# Substitutions in a minibinder against a Halobacterium FMN-binding domain protein

A valine on a long loop of the target, an FMN-binding domain protein from Halobacterium, meets both helices of a 67-residue minibinder. The rest of the site spreads along that loop and onto neighboring helices and strands. Every structure and binding effect described here is computed, not measured.

Target sequence: MSSDAPDDQPPADAGVRMTTTQVVAYLRRAGDGVLSLAGAPPLSVPMSFGVTDGPRLVFQCLFGPDSEKATRLSETDSASLVCYDRASPDDWASVVVTGEMAAVEHDAERQAAFAEHADTVSMNVFEEAAAELSVQWYELTPDSMSGRAGGHWTPPTTDDNG

Starting binder: SERERAIREYERELEELKRRFRELQERLRRTPPGSPEAARIKKQLRLTSNAIADVVSMIEKLRESPN

That valine is target V121. The binder's first helix follows the loop through target M123, V125 and F126, while its second also reaches target Q60, Q111 and A115. Residues belong to the binder unless labeled as the target's. Each candidate is built from, and compared with, the best design so far, called the working design.

## S49M

Predicted affinity increases with S49M, which enters the working design. The serine on the second helix hydrogen-bonds to target Q60, whereas methionine rests against target M123. Contacts also appear between R46 and target T120, and between I52 and target V125. A longer, nonpolar side chain seems to gain more by reaching the loop than it loses with the hydrogen bond.

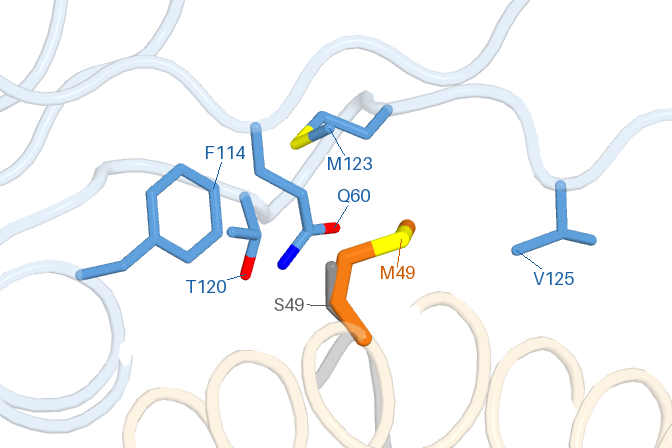
S49M is shown with the old side chain in gray, the new one in orange, and target Q60, F114, T120, M123 and V125 in blue. These views use one predicted model apiece and draw its polar contacts as dashes; a bond that most other predictions lack is treated as absent in the text.

## L28A

L28A is predicted to be harmful, so leucine stays. From the first helix it touches target V121, which the shorter alanine does not reliably reach. The salt bridge from K43 to target E116 also disappears, as does the contact of R46 with target T120, so the cost may extend beyond the lost leucine.

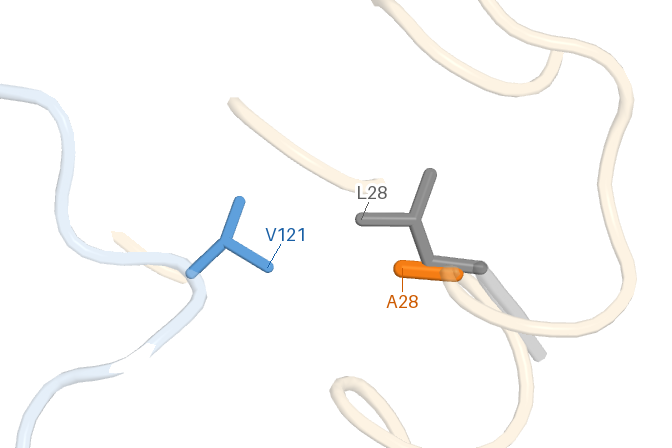
L28A is shown beside target V121.

## R46A

R46A is predicted to be helpful and is carried forward. Arginine on the second helix lies against target A115, E116, A118 and T120, and hydrogen-bonds to the backbone of target A115. Alanine still touches target A115, its own backbone bonds to target T120, and neighboring L47 now meets target A115 too. A small side chain may let the helix settle more snugly.

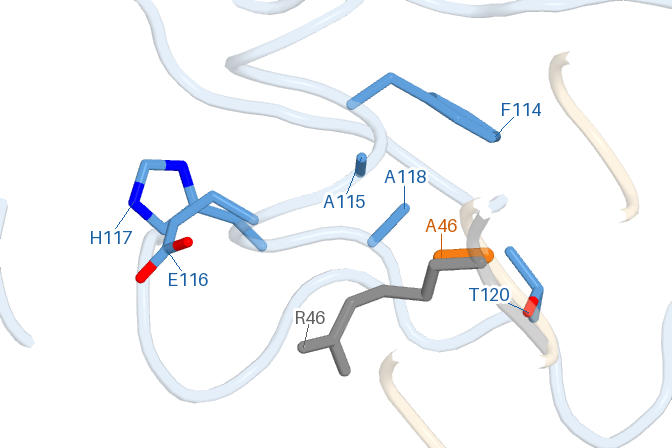
R46A is shown among target F114, A115, E116, H117, A118 and T120.

## L28A with alanine at position 46

L28A now increases predicted affinity and joins the working design. Alanine only grazes target V121, but Q25 gains a hydrogen bond to the backbone of target M123. K42 leaves target V121 to touch target D119 and bond to the backbone of target R29. Meanwhile, A46 loses its bond to target T120, and M49 its contact with target V125.

Only R46A separates the two L28A candidates, so the effect of this substitution depends on its background. The rearranged contacts plausibly outweigh the lost packing here.

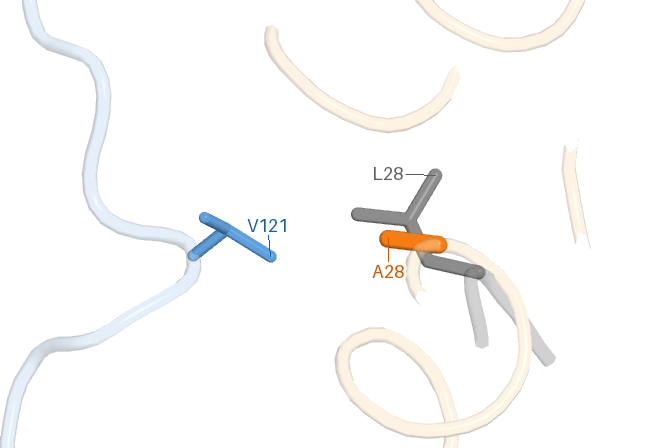
L28A is shown next to target V121.

## L45E

Predicted affinity decreases sharply with L45E, and it is discarded. Leucine on the second helix sits against target V121, while the glutamate variant has no reliable placement on the target. A likely reason is the cost of stripping water from a charge beside a nonpolar valine.

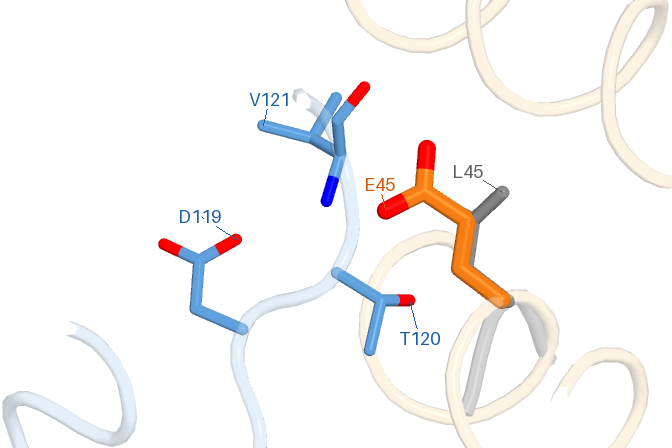
L45E is laid onto the earlier design's pose, near target D119, T120 and V121.

## Q25E

Q25E is predicted to be very harmful and is not kept. Glutamine on the first helix hydrogen-bonds to the backbone of target V121 and M123, whereas glutamate merely brushes target M123. F21 gains a contact with target M123, but K18, K42 and I59 each lose an interaction. The two side chains are similar in shape, which points to chemistry: an amide can donate hydrogen bonds to backbone carbonyls, and a carboxylate cannot.

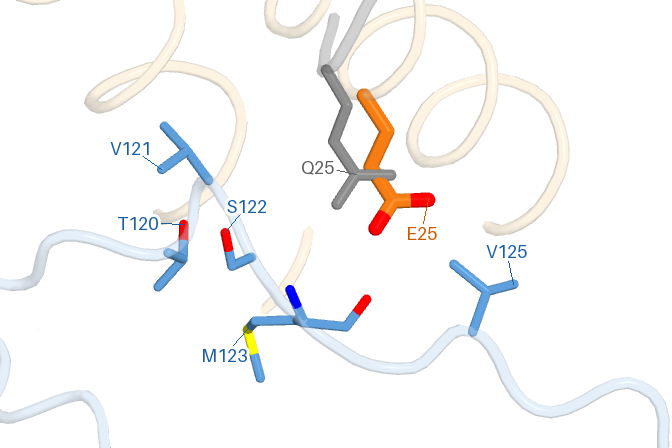
Q25E is shown along target T120, V121, S122, M123 and V125.

## M49N

With M49N, predicted affinity decreases greatly, so methionine remains. Asparagine trades packing against target F114 and M123 for a hydrogen bond to target Q60. Q25 and L45 gain loop contacts, while K42 and K43 lose interactions. Both serine and asparagine bond to target Q60 and fare worse than methionine, suggesting that nonpolar reach matters more here.

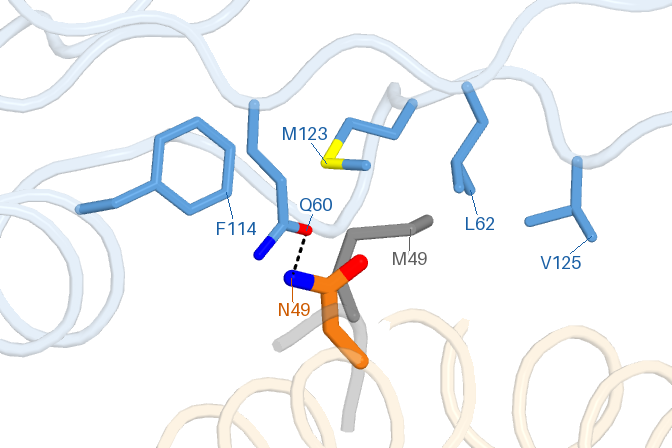
M49N is shown with target Q60, L62, F114, M123 and V125.

## D54V

D54V brings a large decrease in predicted affinity and is dropped. Aspartate on the second helix hydrogen-bonds to target Q111. Valine's side chain cannot, and the variant yields no dependable bound arrangement. This polar contact may help position the helix.

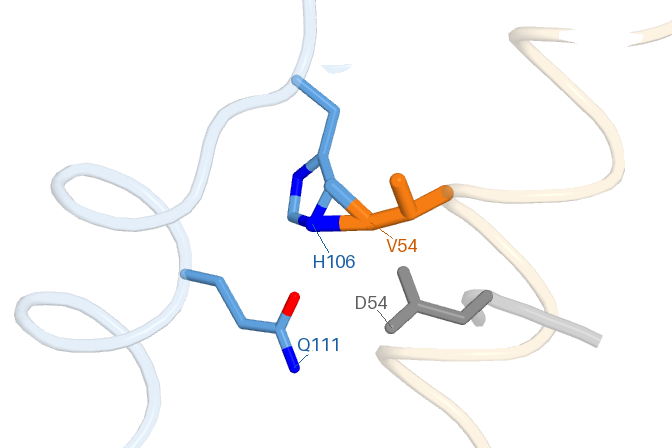
D54V is shown near target H106 and Q111.

## L47F

L47F is predicted to be strongly harmful, and the working design keeps leucine. That side chain reaches target A115 from the second helix, while phenylalanine finds no lasting partner. The rigid ring may fit poorly, though the lost contact hardly explains so large an effect.

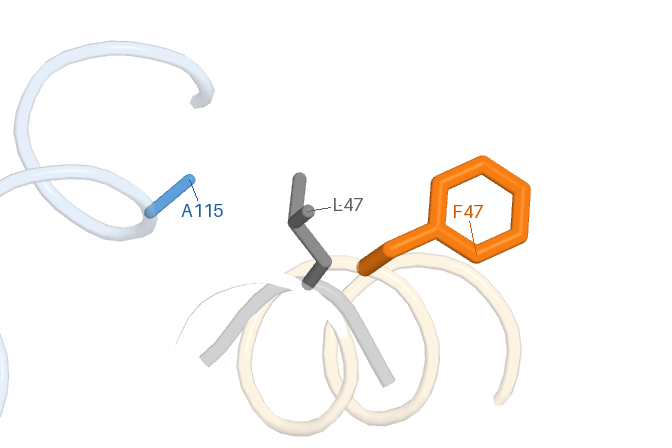
L47F is shown beside target A115.

## L14F

Predicted affinity decreases steeply for L14F, which is set aside. Leucine on the first helix touches target A130, and phenylalanine adds target V125, A129 and L133. However, F21 shifts from target V125 to target F126, and Q25 and K42 lose their bonds to the backbone of target M123 and R29, respectively. Extra local packing may come at the expense of the fit farther away.

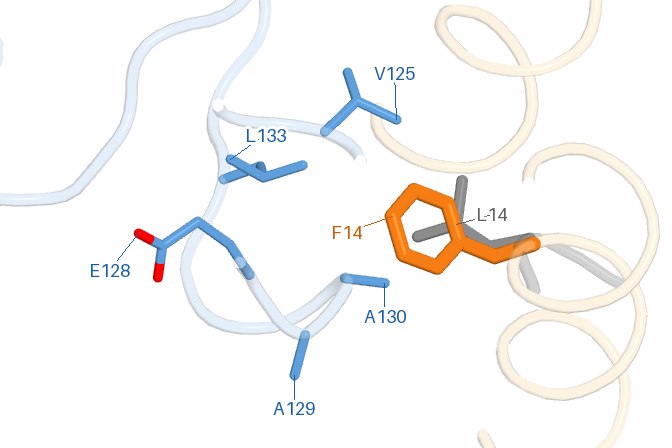
L14F is shown among target V125, E128, A129, A130 and L133.

## R63L

R63L is predicted to do substantial harm and is rejected. Arginine near the end of the second helix leans on target A131, but leucine holds no stable contact. The binder shifts on the target, K18 and F21 both lose target V125, and K18 loses its bond to the backbone of target F126. Arginine's length may help hold the overall orientation.

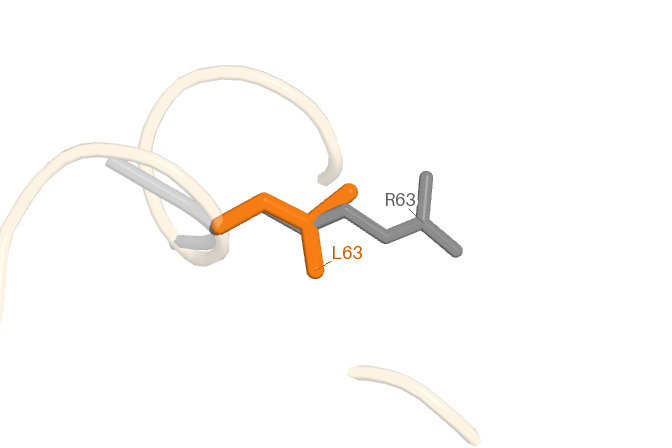
R63L is shown with the old binder laid onto the new pose and no target residue close enough to draw.

## R29Y

R29Y on the binder is predicted to be harmless, but offers no clear gain and is not adopted. Neither side chain at this first-helix position engages the target consistently, which fits the similar outcome.

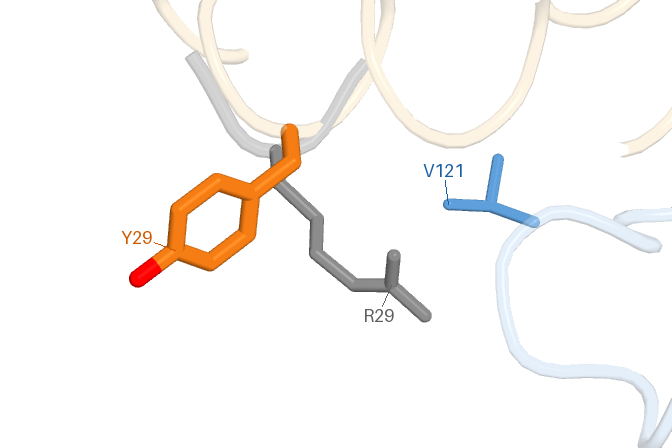
Binder R29Y is shown with target V121.

## L14N

A large decrease in predicted affinity follows L14N, so leucine stays. A polar amide replaces the hydrocarbon that met target A130, and the binder can no longer be placed with confidence. Together with L14F, this suggests that the position needs both nonpolar character and moderate size.

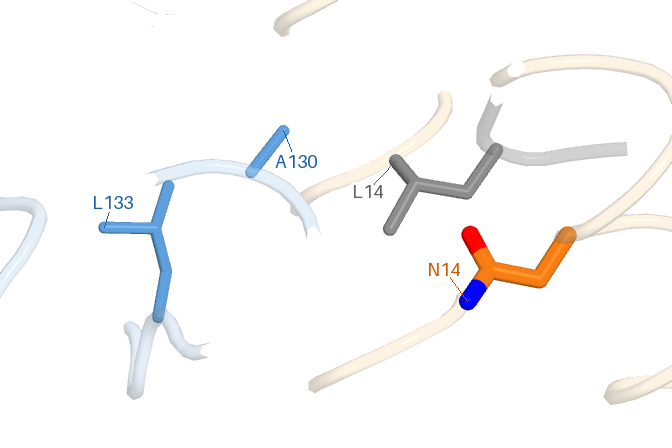
L14N is shown near target A130 and L133.

## I59M

Predicted affinity is essentially unchanged by I59M, and isoleucine is retained. Both side chains reach target A130 from the second helix, so this position appears to tolerate some variation in nonpolar shape.

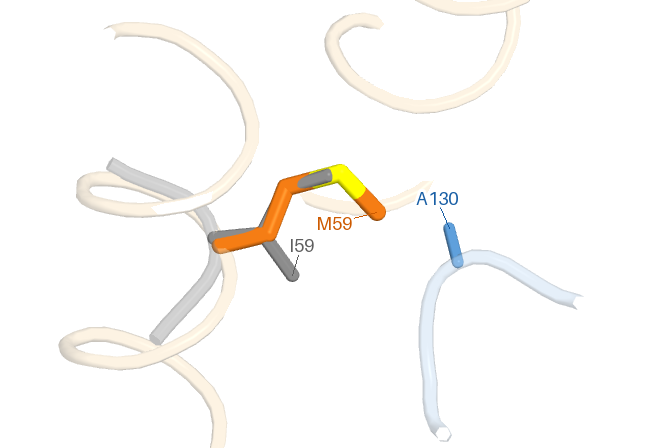
I59M is shown beside target A130.

## A53Y

A53Y is predicted to be severely harmful and is discarded. Alanine on the second helix sits against target Q60, on a strand. With tyrosine, no convincing complex emerges, probably because the ring needs more room than this surface allows.

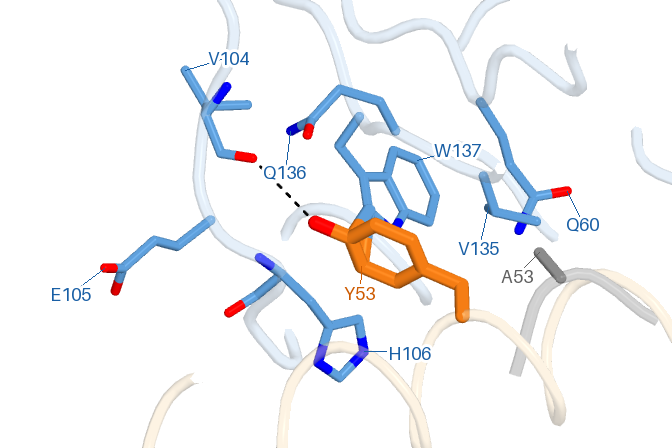
A53Y is shown with nearby target residues including Q60, H106, V135 and W137.

## A53I

A53I decreases predicted affinity and is not carried forward. Isoleucine keeps the contact with target Q60 and adds target V135, so the contacts alone do not explain the loss. Its branched side chain may crowd the helix against the strands.

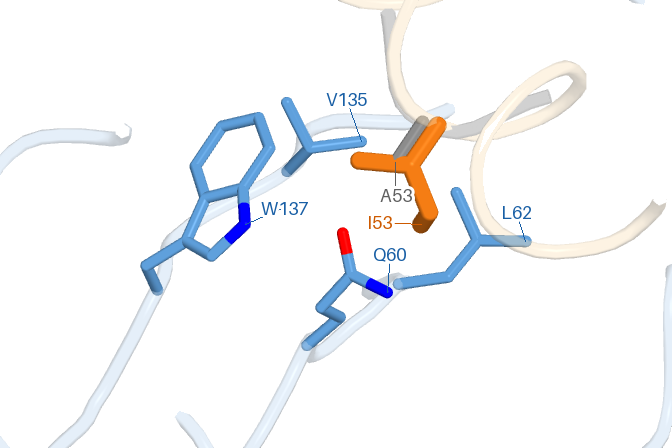
A53I is shown among target Q60, L62, V135 and W137.

## A53Q

With A53Q, predicted affinity decreases sharply, and alanine remains against target Q60. The glutamine variant has no trustworthy pose from which to read contacts. Aromatic, aliphatic and polar replacements all fare worse than alanine, which suggests that size is the shared problem.

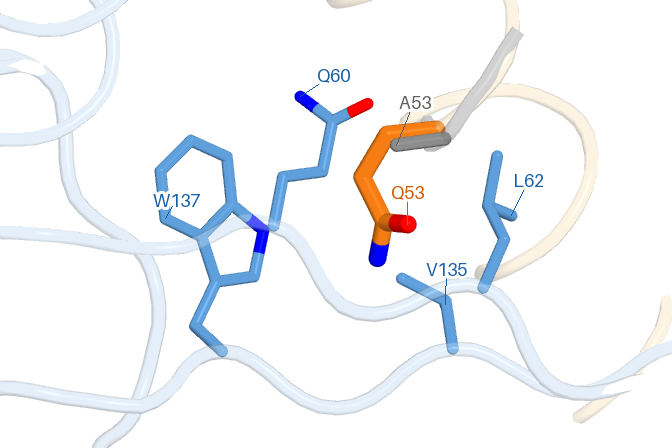
A53Q is laid onto the earlier design's pose, near target Q60, L62, V135 and W137.

## L28A + R46A + S49M

The best design carries L28A + R46A + S49M. Its predicted affinity is far higher than that of the starting binder, and its interface is modelled with confidence.

Final binder: SERERAIREYERELEELKRRFRELQERARRTPPGSPEAARIKKQLALTMNAIADVVSMIEKLRESPN

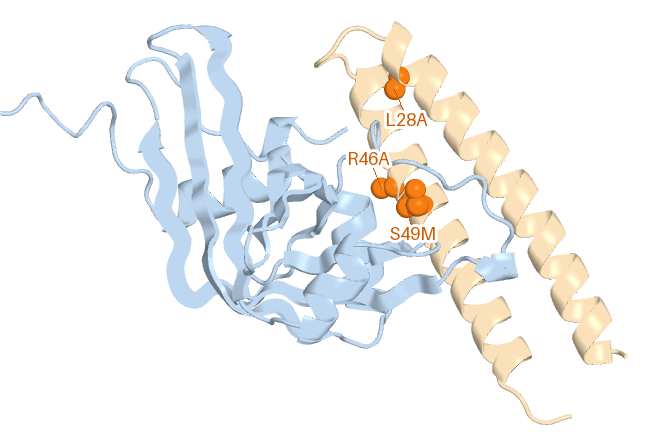
The final complex shows the target in pale blue and the binder in pale orange, with the side chains of L28A + R46A + S49M as orange spheres.

## What this target wants from a binder

The predictions favor nonpolar side chains of fitting size along the loop and its flanking helices: L45 on target V121, M49 on target F114 and M123, L47 on target A115, and L14 on target A130. Isoleucine and methionine serve about equally at position 59.

They also favor an amide at position 25 for the loop backbone, aspartate at 54 for target Q111, and arginine at 63 beside target A131. K18, F21, N50 and V56 lie in the modelled interface too, although no candidate tests them.

Alanine is preferred at positions 46 and 53, and at 28 once position 46 is alanine. The predictions argue against glutamate at 25 or 45, short polar side chains at 14 or 49, phenylalanine at 14 or 47, valine at 54, leucine at 63, and added bulk at 53.